A binder for the small subunit of exodeoxyribonuclease 7 from Hyphomicrobiales faces a largely helical site where nonpolar side chains lie among glutamates and lysines. Burying nonpolar surface is favorable, but taking water away from a charge without supplying a partner is costly, and a binder has to balance the two.

Target sequence: MEENPADTIAAMPFEMALKELETIVAKLEQGSVDLEQSIRIYERGEALKKHCEKLLSQAEKKIEKIRLSADGSTEGADALELE

Starting minibinder, 75 residues: PPLENLSPGERRREIRRRMRAPRFVARFFFEALRRRYGGPVPRETLLQIVRIVMPGDPDIEVVVDFIEELARAAQ

Backbone model:
Amino acid sequence: MEENPADTIAAMPFEMALKELETIVAKLEQGSVDLEQSIRIYERGEALKKHCEKLLSQAEKKIEKIRLSADGSTEGADALELE
Amino acid sequence: PPLENLSPGERRREIRRRMRAPRFVARFFFEALRRRYGGPVPRETLLQIVRIVMPGDPDIEVVVDFIEELARAAQ
């Protein structure tokens, strides 16, 4: 049984995931873990990175949704026109 | 917690920890946004993105400052 399933990461807040990713990168750079452990934490690091990128994508969609709503009723269009 | 409540050694380590964490966060944002936009992102957009991803974080402006610093250095 995998002790750290991907669905556990899926519920992780961005800050927590990114802090763990920082720790993993530091361990890999220092070479402080053996090969077997390195493979395990590398795979976890990749899952954390993908999760962080997913949360970032969700934030972009929220910003785009706000812009679209404002275009229909409020001030969001000004930010787009300033381009 | 307030830095004033920490011993001098704890204060130095806490300052280093706070400085390091925003820089690592900023590097992640910089790399991810560079792949998506290929160029600089306006500060207002950066603030919106970071605030949504890390709501209530007191270091949001520091993170954005570092993102802009990284973008400038990359040119």
């Amino acid at each position: 049984m995998e002790e750290n399933p991907a669905d556990t990461i899926a519920a992780m807040p961005f800050e927590m995931a990114l802090k763990e990713l920082e720790t993993i990168v530091a361990k890999l750079e220092q070479g402080s873990v053996d090969l077997e452990q390195s493979i395990r934490i590398y795979e976890r690091g990749e899952a954390l990175k993908k999760h962080c990128e997913k949360l970032l994508s969700q934030a972009e969609k929220k910003i785009e949704k706000i812009r679209l709503s404002a275009d229909g009723s409020t001030e969001g269009a000004d930010a787009l026109e300033l381009e | 917690p307030p830095l004033e409540n920490l011993s001098p050694g704890e204060r130095r380590r806490e300052i280093r920890r706070r400085m390091r964490a925003p820089r690592f966060v900023a590097r992640f944002f910089f790399e991810a946004l560079r792949r998506r936009y290929g160029g600089p992102v306006p500060r207002e957009t950066l603030l919106q993105i970071v605030r949504i991803v890390m709501p209530g974080d007191p270091d949001i402006e520091v993170v954005v400052d570092f993102i802009e610093e990284l973008a400038r250095a990359a040119q």

All structures and outcomes here are computed predictions, untested by experiment. Each candidate is made from the working design, the best so far, and compared with it.

## Candidate 1: Val25Thr, Ala32Glu, Tyr37Met

All three replacements lie in the binder's first helix. The starting design cannot be placed reliably on the target, so the original contacts are unknown. Evaluated together, the replacements hurt predicted binding. The variant has no dependable placement either, and the loss cannot be assigned to any one change.

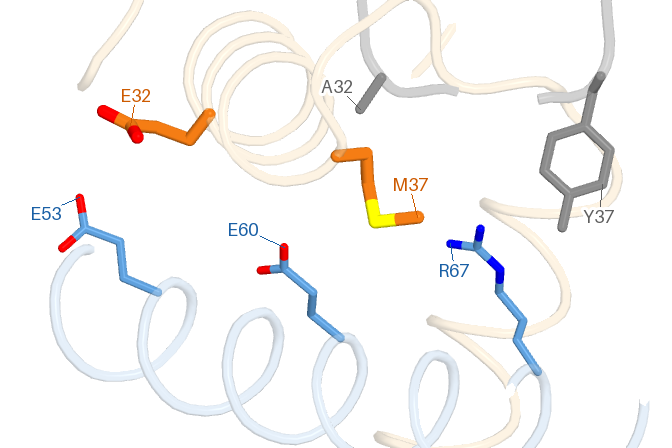
Tyr37Met and Ala32Glu near target Glu53, Glu60 and Arg67, with the old binder laid onto the new pose; old side chains are gray, new ones orange and target residues blue. These views use one predicted model apiece and draw its polar contacts as dashes; only those that persist from model to model count as bonds in the text.

## Candidate 2: Phe24Ile, Arg35Asn, Ile52Arg

The first helix gives up a ring and a positive charge, while the second gains a charge, all at positions with unknown contacts. Should these replacements be adopted, the target is expected to be held more weakly. The complex remains too uncertain to offer a structural explanation.

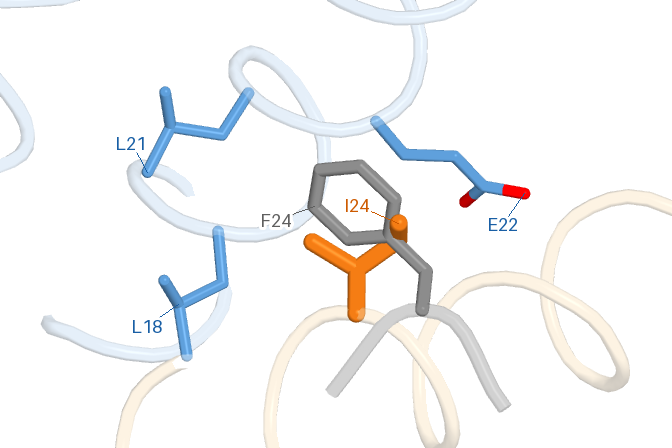
Phe24Ile with target Leu18, Leu21 and Glu22.

## Candidate 3: Phe28Val

A small branched side chain replaces a first-helix ring whose partners are undefined. In the Phe28Val variant, the binder's modelled hold on the target is weaker. No trustworthy contacts emerge, although the result suggests that the size or shape of phenylalanine is useful here.

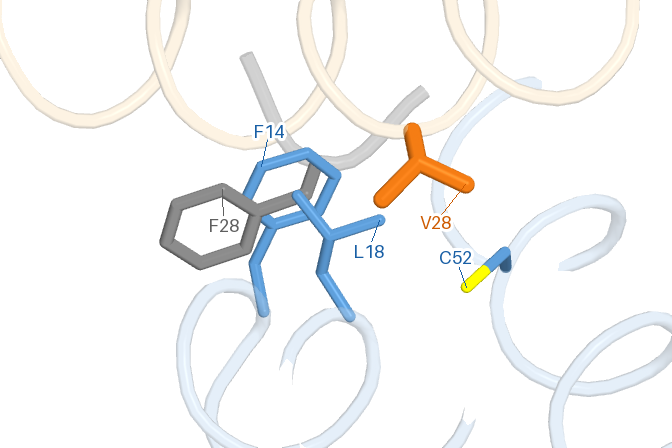
Phe28Val with target Phe14, Leu18 and Cys52, the old binder laid onto the new pose.

## Candidate 4: Phe29Leu

The neighboring phenylalanine, also without known contacts, becomes leucine. The Phe29Leu variant is predicted to bind more tightly than the working design. The binder now takes a well-defined position, with Leu29 against target Phe14 and Leu56. Leucine probably fits a space that the rigid ring could not, while keeping it nonpolar. Phe29Leu is carried forward.

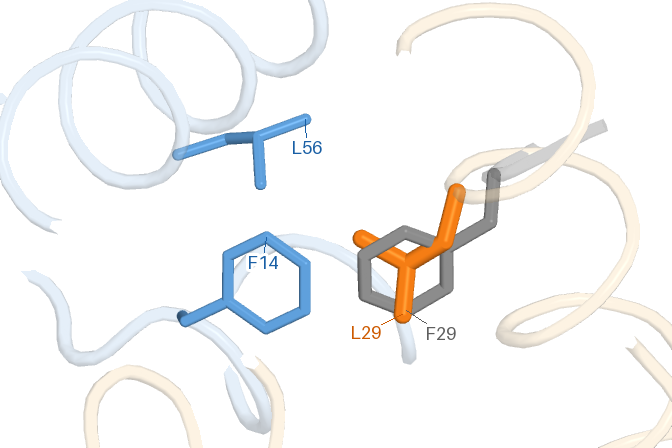
Phe29Leu with target Phe14 and Leu56.

## Candidate 5: Arg20Lys

Arg20, in the binder's first helix, only grazes target Glu22. Carrying Arg20Lys, the modelled complex appears about as stable as that of the working design. Lysine makes the same marginal contact and keeps the positive charge, which may be why little changes. Arginine stays.

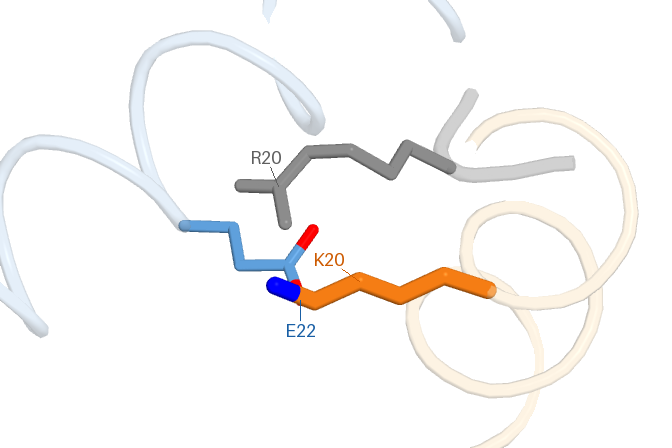
Arg20Lys with target Glu22, the old binder laid onto the new pose.

## Candidate 6: Val53Leu

Val53, in the binder's second helix, rests against target Phe14. Against the working design, the Val53Leu variant wins on predicted affinity. Leucine keeps that contact and also reaches target Leu55, Leu56 and Ala59, so its extra length seems to fill a nonpolar hollow. Elsewhere, binder Arg36 gains a hydrogen bond to target Ser57, and binder Met54 loses its packing against target Glu15. Val53Leu is kept.

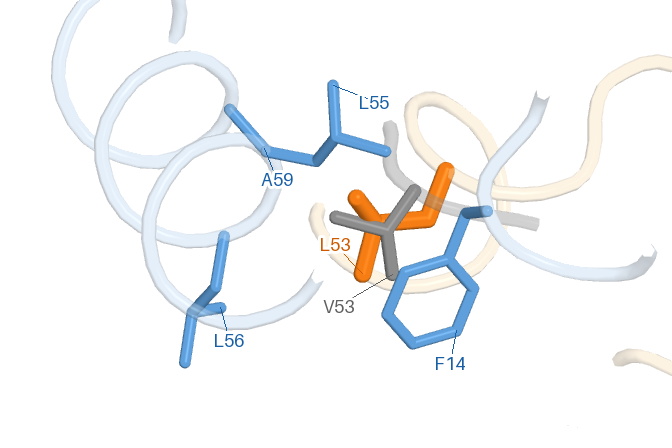
Val53Leu with target Phe14, Leu55, Leu56 and Ala59.

## Candidate 7: Leu53Trp

Tryptophan replaces the leucine now lodged among target Phe14, Leu55, Leu56 and Ala59. On evaluation, Leu53Trp hurts predicted binding severely. The binder no longer settles into a reliable position, plausibly because the indole ring is too large for the hollow. Leucine stays.

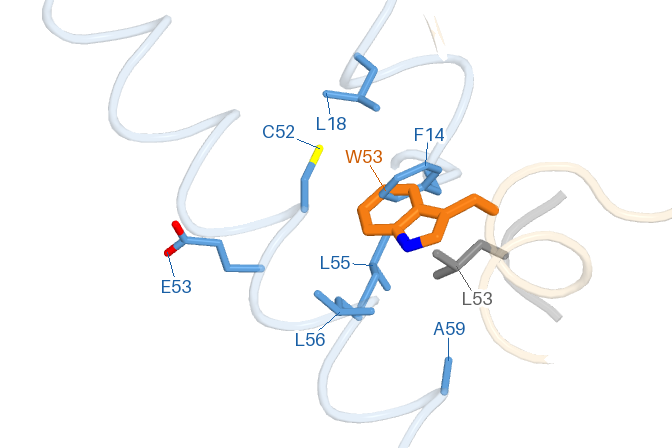
Leu53Trp laid onto the earlier design's pose, with target residues including Phe14, Leu55, Leu56 and Ala59.

## Candidate 8: Val25Ile

Val25, in the binder's first helix, contacts target Leu18. Should Val25Ile be adopted, the target is predicted to be held more tightly. Isoleucine touches both Leu18 and Phe14 of the target, and binder Ala21 now meets target Lys19. The added carbon likely extends the nonpolar packing while preserving the branched shape. Val25Ile joins the working design.

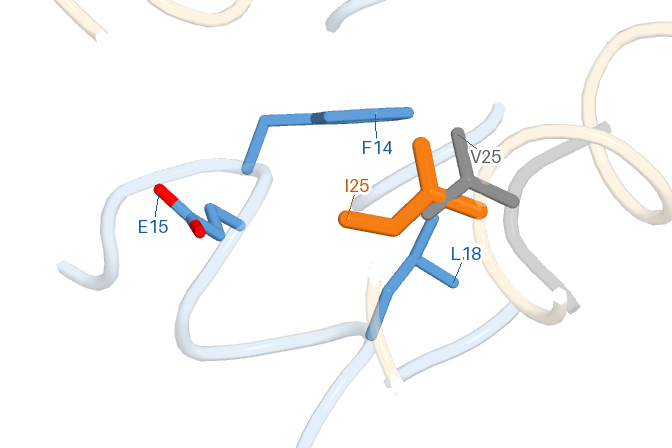
Val25Ile with target Phe14, Glu15 and Leu18.

## Candidate 9: Ile52Glu

Ile52, in the binder's second helix, lies against target Ala59, Lys62 and Ile63. In the Ile52Glu variant, the computed hold on the target is essentially unchanged. Glutamate keeps the first two contacts, loses the third and forms a salt bridge with Lys62, while binder Tyr37 picks up target Leu80. The new interactions may simply offset the lost packing. Isoleucine is retained.

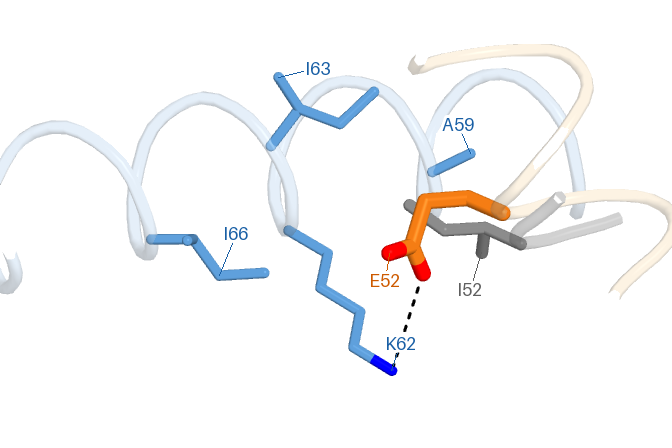
Ile52Glu with target Ala59, Lys62, Ile63 and Ile66.

## Candidate 10: Asp57His

Asp57, in a binder loop, puts its negative charge near that of target Glu15. The Asp57His variant is predicted to bind about as tightly as the working design. Histidine hydrogen-bonds to Glu15, and binder Thr45 gains a hydrogen bond to target Arg67. These seemingly favorable contacts do not explain the tie, and the replacement is not kept.

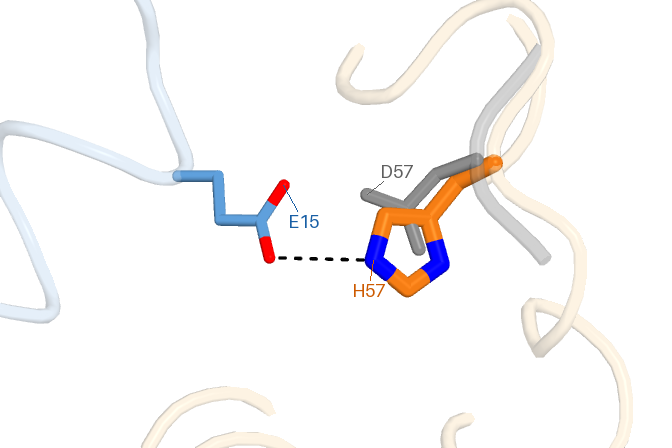
Asp57His with target Glu15.

## Candidate 11: Phe24Arg, Phe28Asp, Ile52Thr

Binder Phe24 covers target Leu18, Leu21 and Glu22, and binder Phe28 sits among target Phe14, Leu18, Cys52 and Glu53. Binder Ile52 meets target Ala59, Lys62 and Ile63. Carrying all three replacements, the modelled complex appears far less stable than that of the working design. No reliable arrangement remains. Placing charges on largely nonpolar surface is a likely cause, though the individual effects cannot be separated.

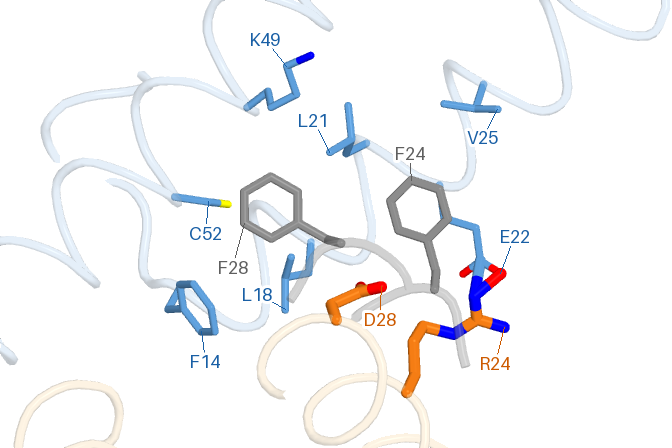
Phe28Asp and Phe24Arg with target residues including Phe14, Leu18, Leu21, Glu22 and Cys52.

## Candidate 12: Phe28His

Here only the binder ring that contacts target Phe14, Leu18, Cys52 and Glu53 changes. Against the working design, the Phe28His variant loses heavily on predicted affinity. Its position on the target becomes uncertain. Histidine is aromatic but smaller and more polar, and valine also fell short earlier, so this position appears to need both bulk and nonpolar character.

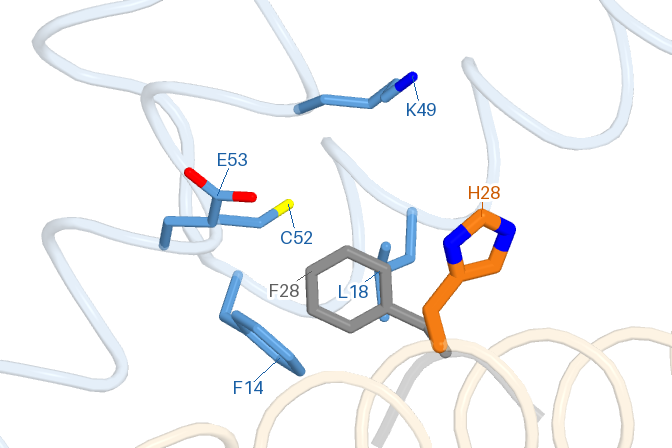
Phe28His with target Phe14, Leu18, Lys49, Cys52 and Glu53.

## Candidate 13: Ile25Tyr, Phe28Trp, Ala32Asp

Larger aromatic residues replace binder Ile25 and Phe28, which share target Phe14 and Leu18. An acid replaces binder Ala32, which just brushes target Leu56. Evaluated as a set, these replacements greatly hurt predicted binding. The model finds no convincing placement. Crowding by the rings is plausible, as is aspartate's poor suitability for a helix, but neither is tested alone.

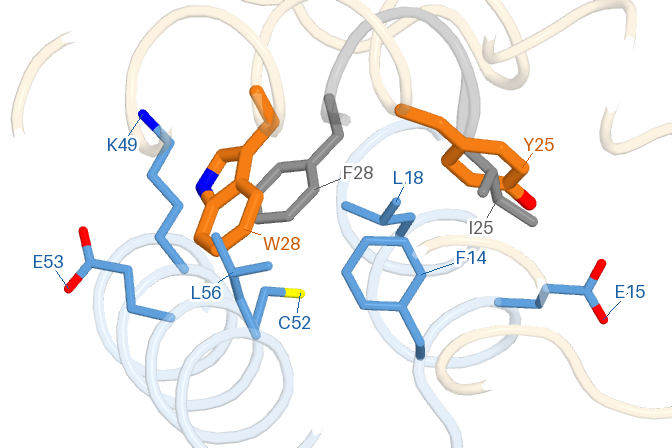
Phe28Trp and Ile25Tyr with target residues including Phe14, Leu18, Cys52 and Leu56.

## Candidate 14: Phe24Lys, Ile25Val, Leu53Tyr

The three original binder residues together cover target Phe14, Leu18, Leu21, Glu22, Leu55, Leu56 and Ala59. Should these replacements be adopted, the target is expected to be held far more weakly. The new contacts cannot be resolved. Valine undoes an earlier gain, tyrosine may crowd position 53 as tryptophan seemed to, and lysine replaces a nonpolar ring with a charge, so all three could contribute.

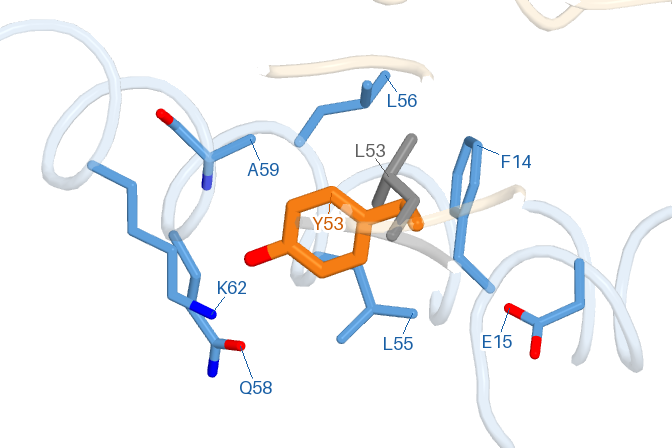
Leu53Tyr with target residues including Phe14, Leu55, Leu56 and Ala59.

## Candidate 15: Arg20Val

In the current working design, binder Arg20 forms a salt bridge with target Glu22. In the Arg20Val variant, the predicted hold on the target is weaker. Valine scarcely reaches Glu22, and binder Ala21 loses its contact with target Lys19. Since lysine was tolerated earlier, a long, positive side chain seems to suit this position. Arginine stays.

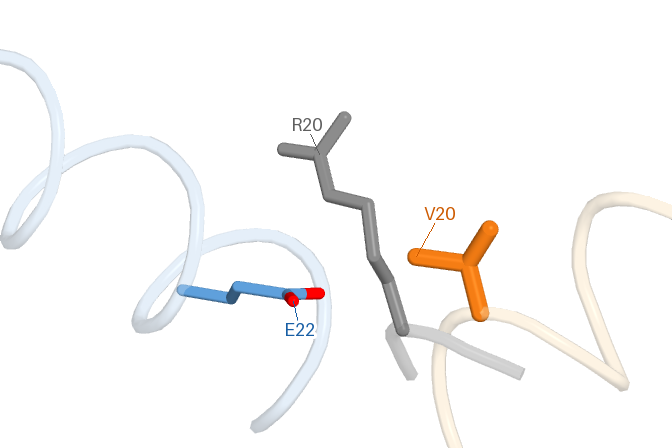
Arg20Val with target Glu22.

## Candidate 16: Arg36Phe

Arg36, in the binder's first helix, hydrogen-bonds to target Ser57 and lies along target Glu60, forming a salt bridge. The Arg36Phe variant is predicted to bind less tightly than the working design. Phenylalanine still touches Glu60 but makes neither polar interaction, and binder Tyr37 loses its hydrogen bond to Glu60. The ring may be covering a carboxylate while leaving it without a partner.

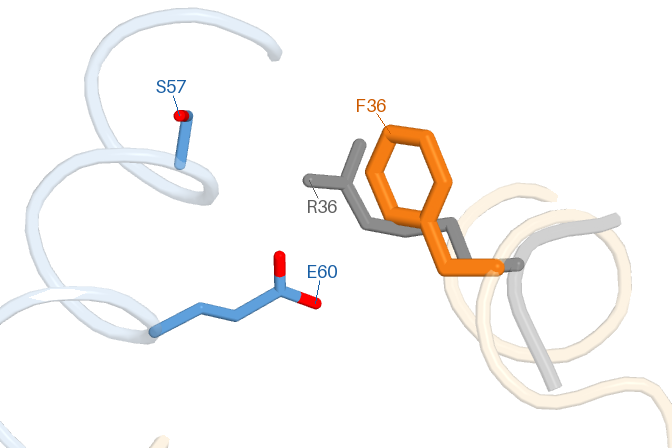
Arg36Phe with target Ser57 and Glu60.

## Candidate 17: Arg36Ser

The same arginine, partner to target Ser57 and Glu60, now becomes serine. Carrying Arg36Ser, the computed complex appears about as stable as that of the working design. Serine hydrogen-bonds to Glu60, although binder Tyr37 again loses its own bond. A polar partner for Glu60 thus seems to matter more than the salt bridge itself. The working design keeps arginine.

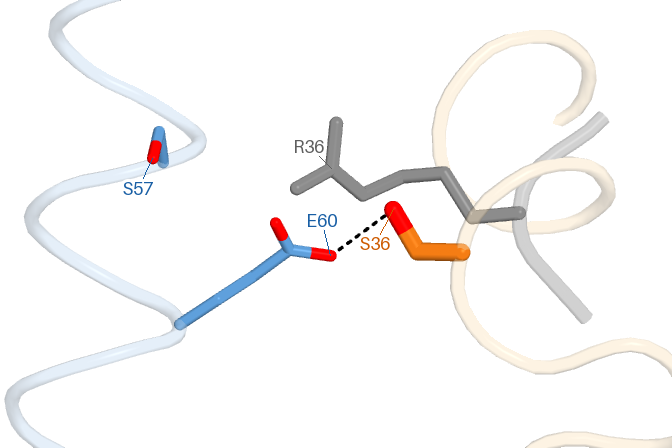
Arg36Ser with target Ser57 and Glu60.

## Candidate 18: Ala21His, Ala32Glu, Asp57Ser

In the binder's first helix, Ala21 contacts target Lys19 and Ala32 skims target Leu56. In the loop, binder Asp57 lies near the like charge of target Glu15. Against the working design, this triple variant wins on predicted affinity.

His21 rests against target Leu18 and Lys19 and hydrogen-bonds to target Glu22. Glu32 packs against target Glu53 and Leu56, despite sharing a negative charge with Glu53. Ser57 is neutral and hardly contacts Glu15. Added packing, the hydrogen bond and reduced repulsion may each help, but no replacement can be credited alone. All three are kept.

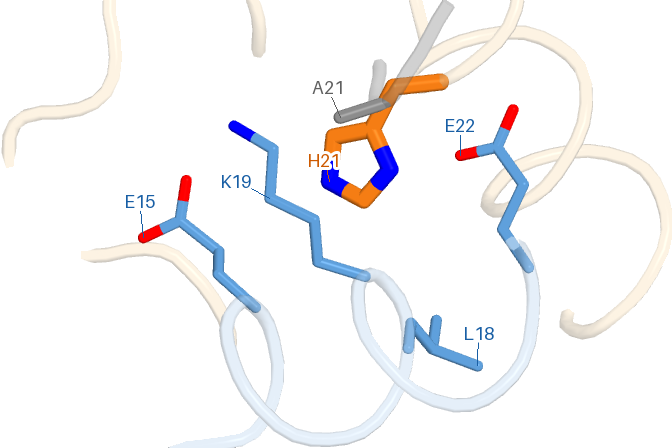
Ala21His with target Glu15, Leu18, Lys19 and Glu22.

## The resulting design

Candidate 18 is the best design overall. It differs from the start by Ala21His, Val25Ile, Phe29Leu, Ala32Glu, Val53Leu and Asp57Ser. Its predicted binding is far better than that of the start, and its interface is modelled with confidence.

Final sequence: PPLENLSPGERRREIRRRMRHPRFIARFLFEELRRRYGGPVPRETLLQIVRILMPGSPDIEVVVDFIEELARAAQ

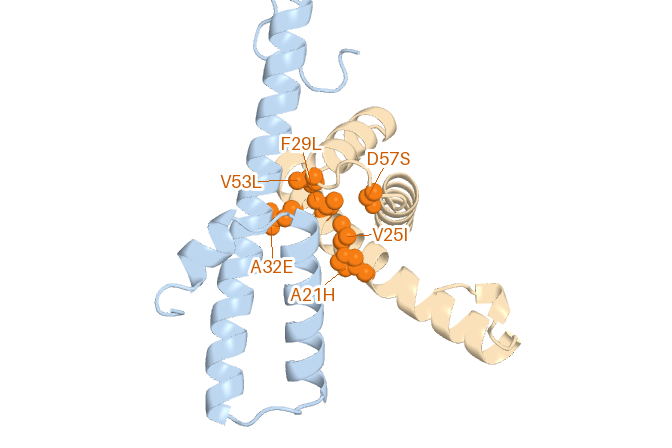
The whole final complex, with the target pale blue, the binder pale orange and the side chains that differ from the start as orange spheres.

## What this target wants from a binder

The predictions favor a closely fitted nonpolar core over target Phe14, Leu18 and Leu56, carried by binder positions 25, 28, 29 and 53. Single replacements support isoleucine over valine at 25, phenylalanine over valine or histidine at 28, leucine over phenylalanine at 29, and leucine over valine or tryptophan at 53. Binder Phe24 extends this surface toward target Leu21, though it is changed only alongside other residues. Binder Leu33, Gln48, Ile49 and Met54 add modelled packing that no candidate tests.

Around the core, the predictions favor polar partners for the target's glutamates: a long, positive side chain at binder position 20 near Glu22, and a hydrogen-bond donor such as arginine or serine at 36 near Glu60. Binder His21, Glu32 and Ser57 are favored as a group. Position 52 accepts isoleucine or glutamate, and the tie with histidine at 57 shows that extra hydrogen bonds need not improve predicted affinity.

The changes to avoid, according to the predictions, are oversized rings or polar and charged side chains in the core, a smaller residue at 28, and nonpolar replacements at 20 and 36 that leave the target's glutamates without their partners.